The target was a Mop domain-containing protein, possibly a single domain of it.

Target sequence (residues cited without a prefix): MQISARNTLQGQVTSLKLGDVEAEVTLRIEDGVEITATITRASAERLGLAEGKVAHAVIKASDVMIAVGD

Starting antibody Fv (heavy chain H: and light chain L:, each numbered sequentially): VH: EVKLVESGGGLVKPGGSLKLSCAASGFTFSQAFMSWVRQTPEKRLEWVATIVLSGSETYSLDSVKGRFTFFRDNARNTLYLQMSSLRSEDTAMYFCSRYSALTGFSYWGQGTLVTVSS VL: DVLMTQTPLSLPVGLGDQASISCRSSQSLDNELTSNFLEWYLQKPGQSPKLLIYKTSSRASGVPDRFSGSGSGTDFTLKISRVEAEDLGVYYCFQHLHEPRTFGGGTKLEIK

All structures and binding outcomes described here were computed, and none was measured.

In simulations of the complex, the L:E32L + L:L33N variant was predicted to bind about as favorably as the starting design, which remained the incumbent. In CDR-L1, L:E32 had packed against M1 and L:L33 against H56. The new L:L32 took over the H56 contact, L:N33 made no stable contact, and L:N36 and L:F37 gained packing against Q10. One leucine may simply have stood in for the other.

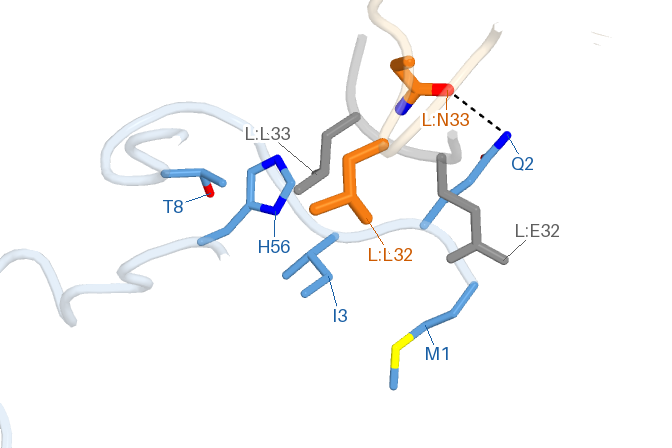
L:E32L + L:L33N near target M1, T8 and H56, with the old binder overlaid on the new pose, old side chains gray, new ones orange and target residues blue. Only one of the repeated predictions is pictured each time, with dashes for its possible hydrogen bonds; the description keeps to bonds found in a majority of the models.

The model suggested that L:R101H raised affinity, and this variant became the incumbent. Neither side chain at this CDR-L3 position made a stable contact with the target. However, L:E99 gained a salt bridge to K53, while H:L53 lost a backbone hydrogen bond to E51. The benefit was presumably indirect: removing a nearby positive charge may have left L:E99 freer to pair with the target lysine.

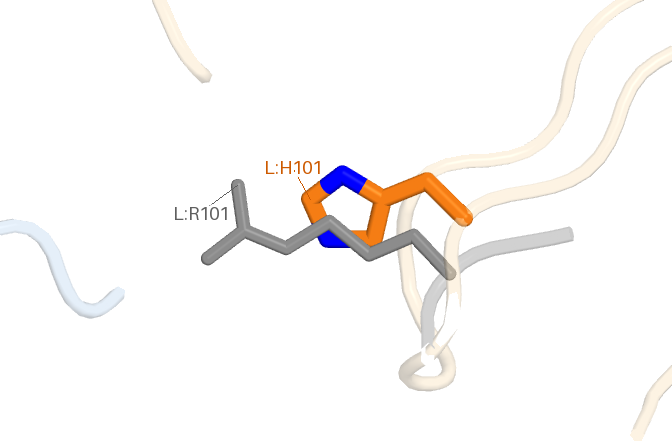
L:R101H, with no target residue close enough to be drawn.

Scoring L:N31L + L:L33N suggested essentially unchanged binding, and the pair was not retained. L:L31 packed against H56, which the asparagine had only grazed, but L:N33 gave up the leucine's contacts with M1, T8 and H56. L:E32 moved from M1 to H56, and H:L102 exchanged Q10 for R28 and E30. The gains and losses appeared to cancel.

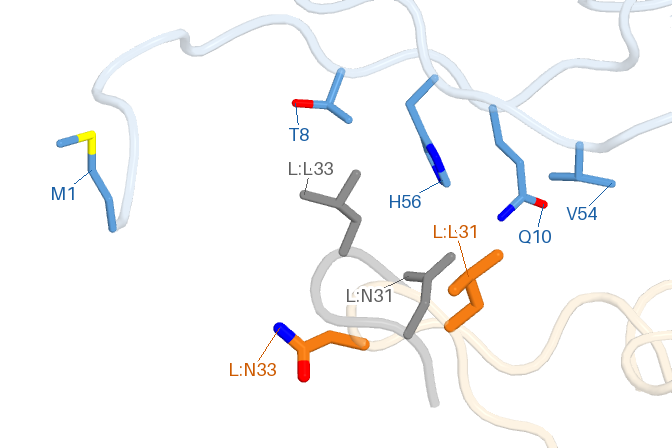
L:N31L + L:L33N with target M1, T8, Q10, V54 and H56.

In the simulated complex, the L:F37G variant was predicted to bind less favorably than the incumbent and was discarded. The CDR-L1 phenylalanine had packed against Q10 and V54, whereas glycine, lacking a side chain, reached neither. L:E32 also lost its contact with M1. The ring probably supplied useful nonpolar burial, and glycine may have loosened the loop as well.

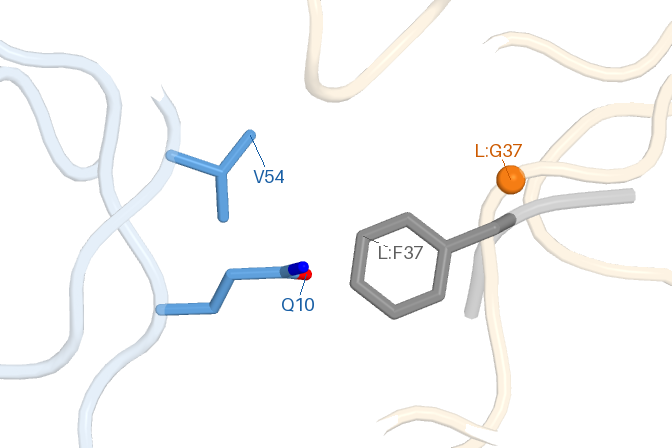
L:F37G with target Q10 and V54.

The model predicted far lower affinity after H:S100N, which was rejected. The CDR-H3 serine had made only marginal contact with Q12, and the variant gave no reliable pose from which to read new contacts. A larger side chain may have disturbed the loop that presents H:A101 to Q12 and H:L102 to the adjoining residues, but the cause remained unresolved.

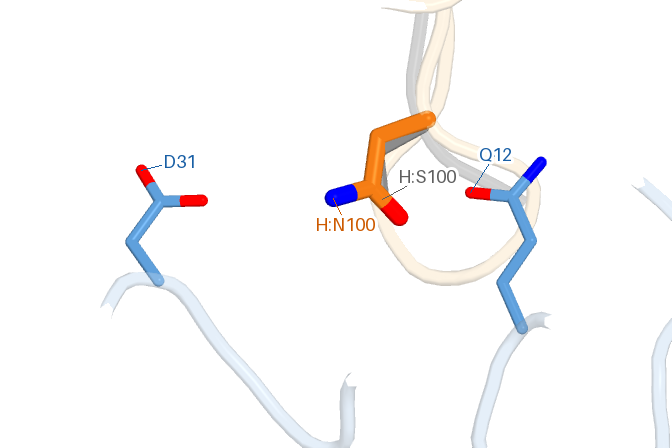
H:S100N with target Q12 and D31.

Scoring L:N31D + L:L33F pointed to better predicted binding, and both substitutions were carried forward. L:D31 hydrogen-bonded to H56, replacing a glancing contact. L:F33 kept the leucine's packing on M1, T8 and H56 and extended it to V58, while L:E32 lost M1. A carboxylate is a good acceptor for a histidine NH, and an aromatic ring can cover more surface than leucine, so either change could have contributed.

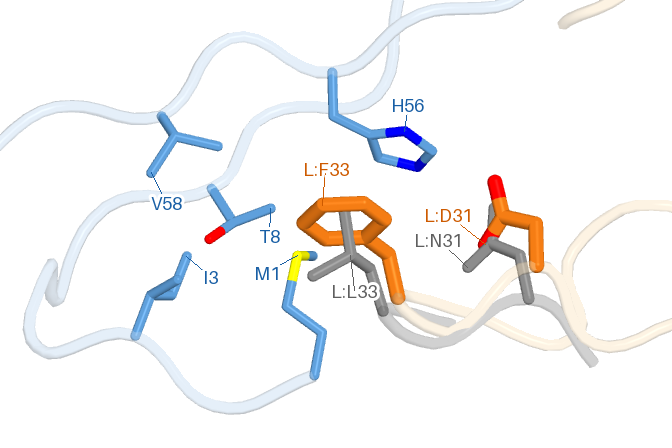
L:N31D + L:L33F with target M1, T8, H56 and V58.

In simulations, the L:D31N + L:S35T variant was predicted to bind less favorably, so the incumbent stood. Restoring asparagine reduced the H56 hydrogen bond to a marginal contact, although L:E32 regained M1. Neither serine nor threonine at L:35 engaged the target consistently. The result was consistent with a preference for aspartate at L:31, though an effect of threonine on the loop could not be excluded.

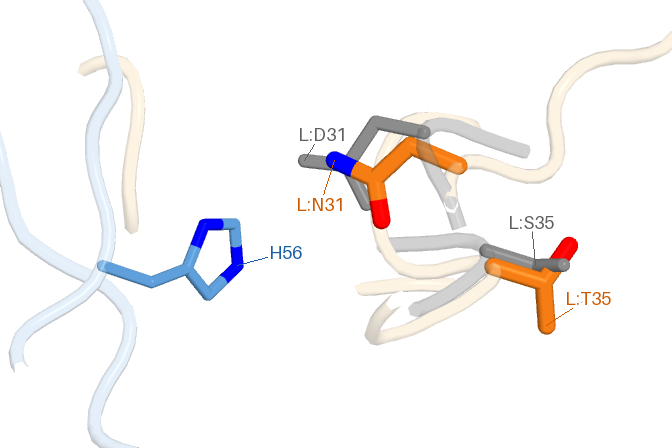
L:D31N + L:S35T with target H56.

The model suggested that H:F33L + L:N36S lowered affinity, and neither substitution was kept. In CDR-H1, H:F33 had packed against Q12, T14 and G52, and leucine retained only Q12 and G52. L:S36 preserved the asparagine's hydrogen bond to Q10, but the bond between L:D31 and H56 disappeared. Either the reduced packing or the lost bond could have accounted for the decline.

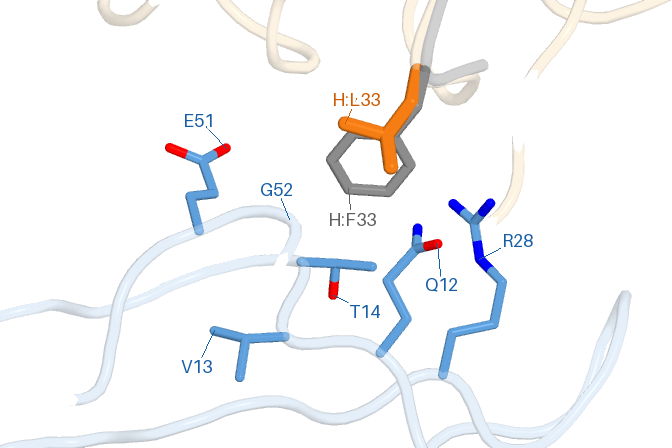
H:F33L with target Q12, T14 and G52.

Scoring L:L97R indicated about the same predicted binding, and the incumbent was unchanged. Neither leucine nor arginine at this CDR-L3 position formed a lasting target contact. The added charge was probably tolerated because the side chain lay outside the interface.

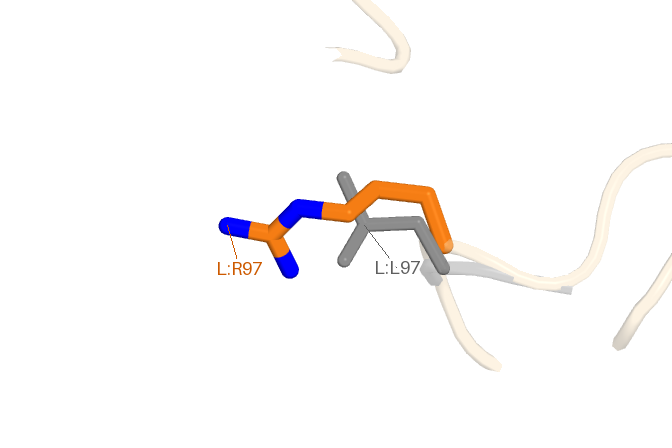
L:L97R, with no target residue within drawing range.

In the simulated complex, the H:S56Q + L:F33I variant was expected to bind about as favorably as the incumbent and did not replace it. In CDR-H2, H:Q56 lost the serine's faint contact with E51. L:I33 still packed against M1 and H56 but no longer against T8 or V58. The wider reach of phenylalanine therefore seemed dispensable, unless the glutamine compensated in some way the contacts did not show.

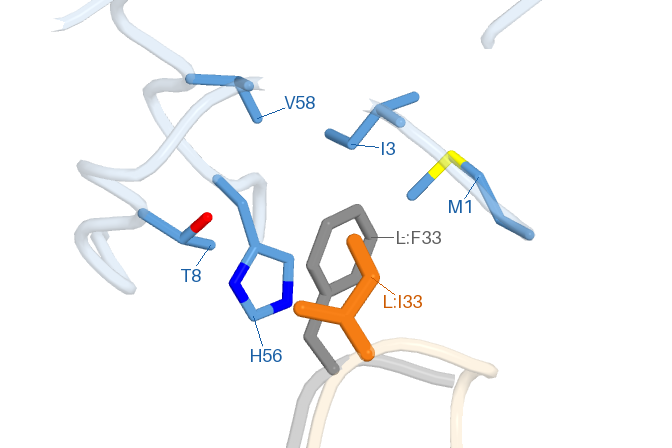
L:F33I with target M1, T8, H56 and V58.

The model predicted far lower affinity with L:D31R, which was discarded. Arginine lost the hydrogen bond to H56 and found no other stable partner. L:F33 gained a backbone hydrogen bond to H56 but lost V58, and L:N36 lost its bond to Q10. Replacing a short acceptor with a long, positively charged donor appeared to suit the histidine poorly and to unsettle the rest of CDR-L1.

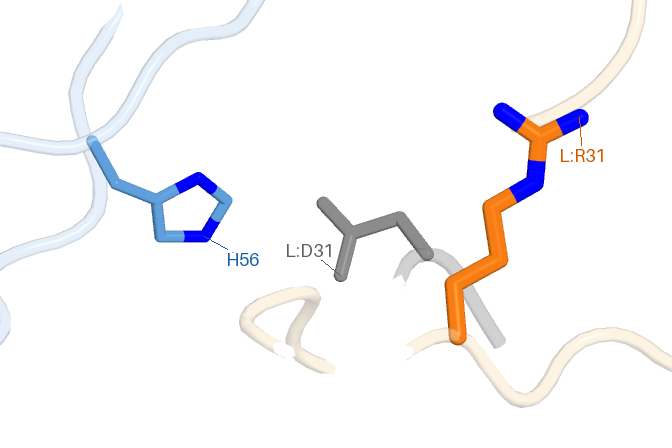
L:D31R with target H56.

Scoring H:E57T + H:Y99W suggested better binding, and this variant became the incumbent. Position H:57 in CDR-H2 had no stable target contact before or after, and tryptophan at H:99 in CDR-H3 only brushed Q12, as tyrosine had. The contacts did not explain the gain, and it could not be assigned to either substitution.

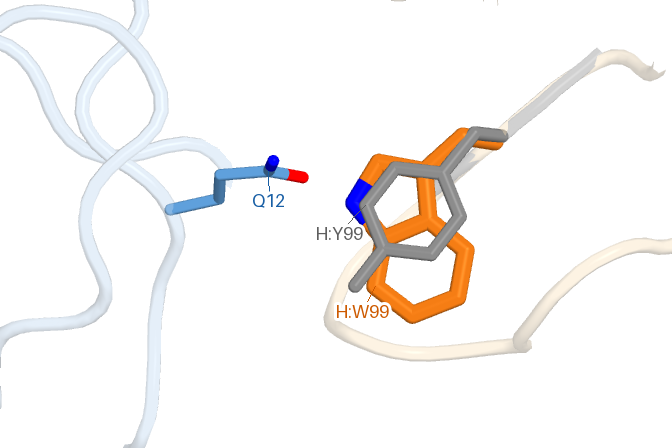
H:Y99W with target Q12.

In simulations, the H:L53H + H:Y59F variant was predicted to bind far less favorably than the incumbent and was rejected. Both positions lie in CDR-H2. H:H53 kept the leucine's packing on T14 and added a hydrogen bond to its backbone. H:F59, lacking the tyrosine hydroxyl, lost the bond to the E51 backbone and packed against G52 instead of K53. The H:Q31 hydrogen bond to R28 and the L:E99 salt bridge to K53 were also lost. The hydroxyl may have anchored this edge of the interface, although the histidine could also have been responsible.

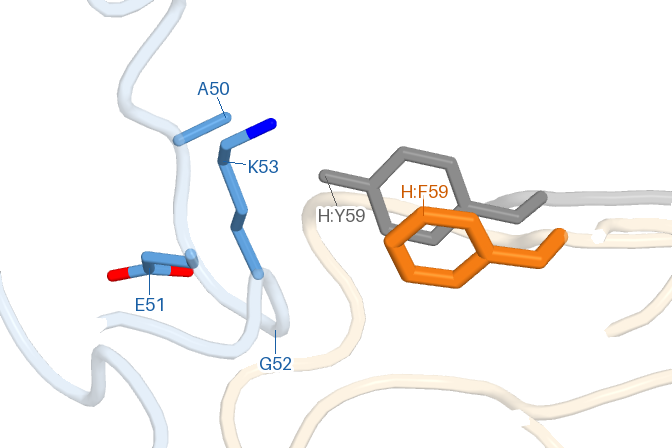
H:Y59F with target E51, G52 and K53.

The model suggested that H:F33S + L:N36Q left affinity far lower, and the pair was dropped. Serine reduced the ring's packing on Q12, T14 and G52 to a slight touch on Q12, and the longer L:Q36 failed to keep the hydrogen bond to Q10. A new bond from H:S54 to E51 evidently did not compensate. Both variants that shrank H:F33 fared worse, suggesting a need for bulk there, but both also altered L:N36.

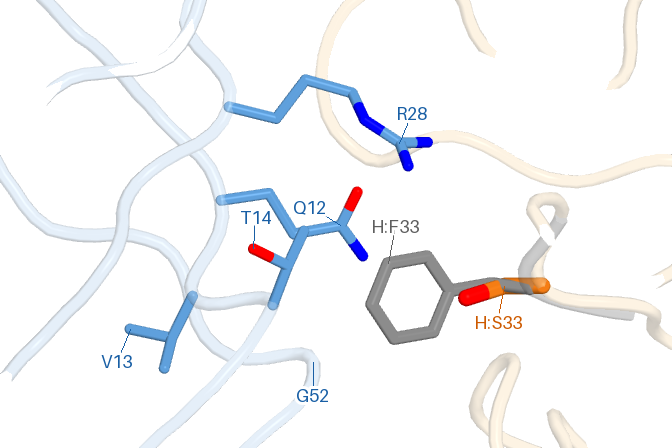
H:F33S with target Q12, T14 and G52.

Scoring H:L102Q indicated roughly unchanged predicted binding, so the leucine stayed. This CDR-H3 residue had packed against Q10, G11, R28 and I29. Glutamine kept the packing on Q10 and G11 and hydrogen-bonded to the Q10 side chain and the backbones of Q10 and I29, while L:T34 also gained a bond to Q10. The new bonds probably only offset the lost packing and the cost of stripping water from polar groups.

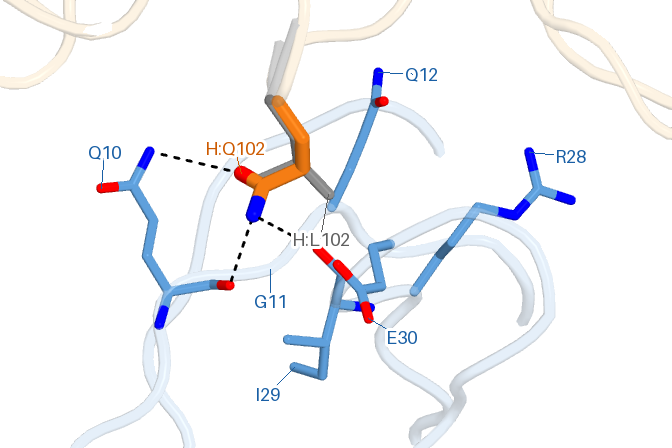
H:L102Q with target Q10, G11, R28 and I29.

The best design was the H:E57T + H:Y99W variant, which also carried L:R101H, L:N31D and L:L33F. It was predicted to bind far better than the starting design, with moderate confidence in the modelled interface.

Final design: VH: EVKLVESGGGLVKPGGSLKLSCAASGFTFSQAFMSWVRQTPEKRLEWVATIVLSGSTTYSLDSVKGRFTFFRDNARNTLYLQMSSLRSEDTAMYFCSRWSALTGFSYWGQGTLVTVSS VL: DVLMTQTPLSLPVGLGDQASISCRSSQSLDDEFTSNFLEWYLQKPGQSPKLLIYKTSSRASGVPDRFSGSGSGTDFTLKISRVEAEDLGVYYCFQHLHEPHTFGGGTKLEIK

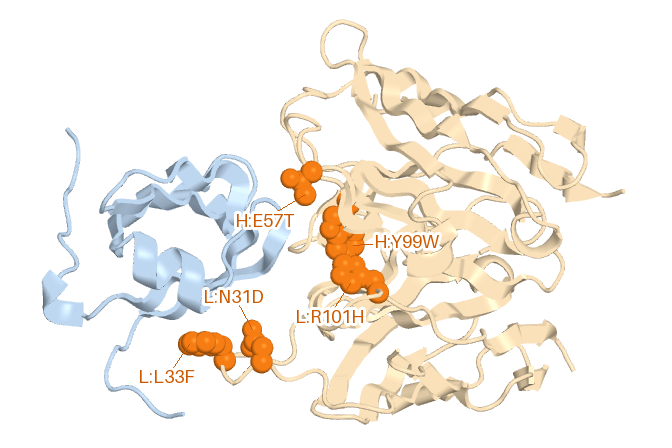
The whole final complex, with the target pale blue, the binder pale orange and side chains that differ from the start shown as orange spheres.

The predictions favored a binder that combined hydrophobic packing on the target's strands with a few well-placed polar contacts. On the light chain, the clearest preferences were a short acidic residue at L:31 to hydrogen-bond with H56 and a large nonpolar side chain, here phenylalanine, at L:37 against V54. Phenylalanine or isoleucine appeared adequate at L:33 beside H56. The best design also paired L:N36 with Q10, and L:E99 with K53, a salt bridge that appeared when histidine replaced L:R101.

On the heavy chain, the predictions favored keeping a small serine at H:100 and, on evidence from paired substitutions only, phenylalanine at H:33 over Q12, T14 and G52, leucine at H:53 on T14, and tyrosine at H:59 against the E51 backbone and K53. H:Q31 bonded to R28, H:V52 packed on E51 and the H:A101 backbone bonded to Q12, although none of these positions was varied. H:102 accepted leucine or glutamine, and H:T57 with H:W99 was favored as a pair for reasons that remained unclear.

The predictions argued most directly against arginine at L:31, glycine at L:37 and asparagine at H:100. They also cautioned against shrinking H:F33 or removing the H:Y59 hydroxyl, and showed no reliable benefit from new hydrogen bonds that came at the expense of existing contacts.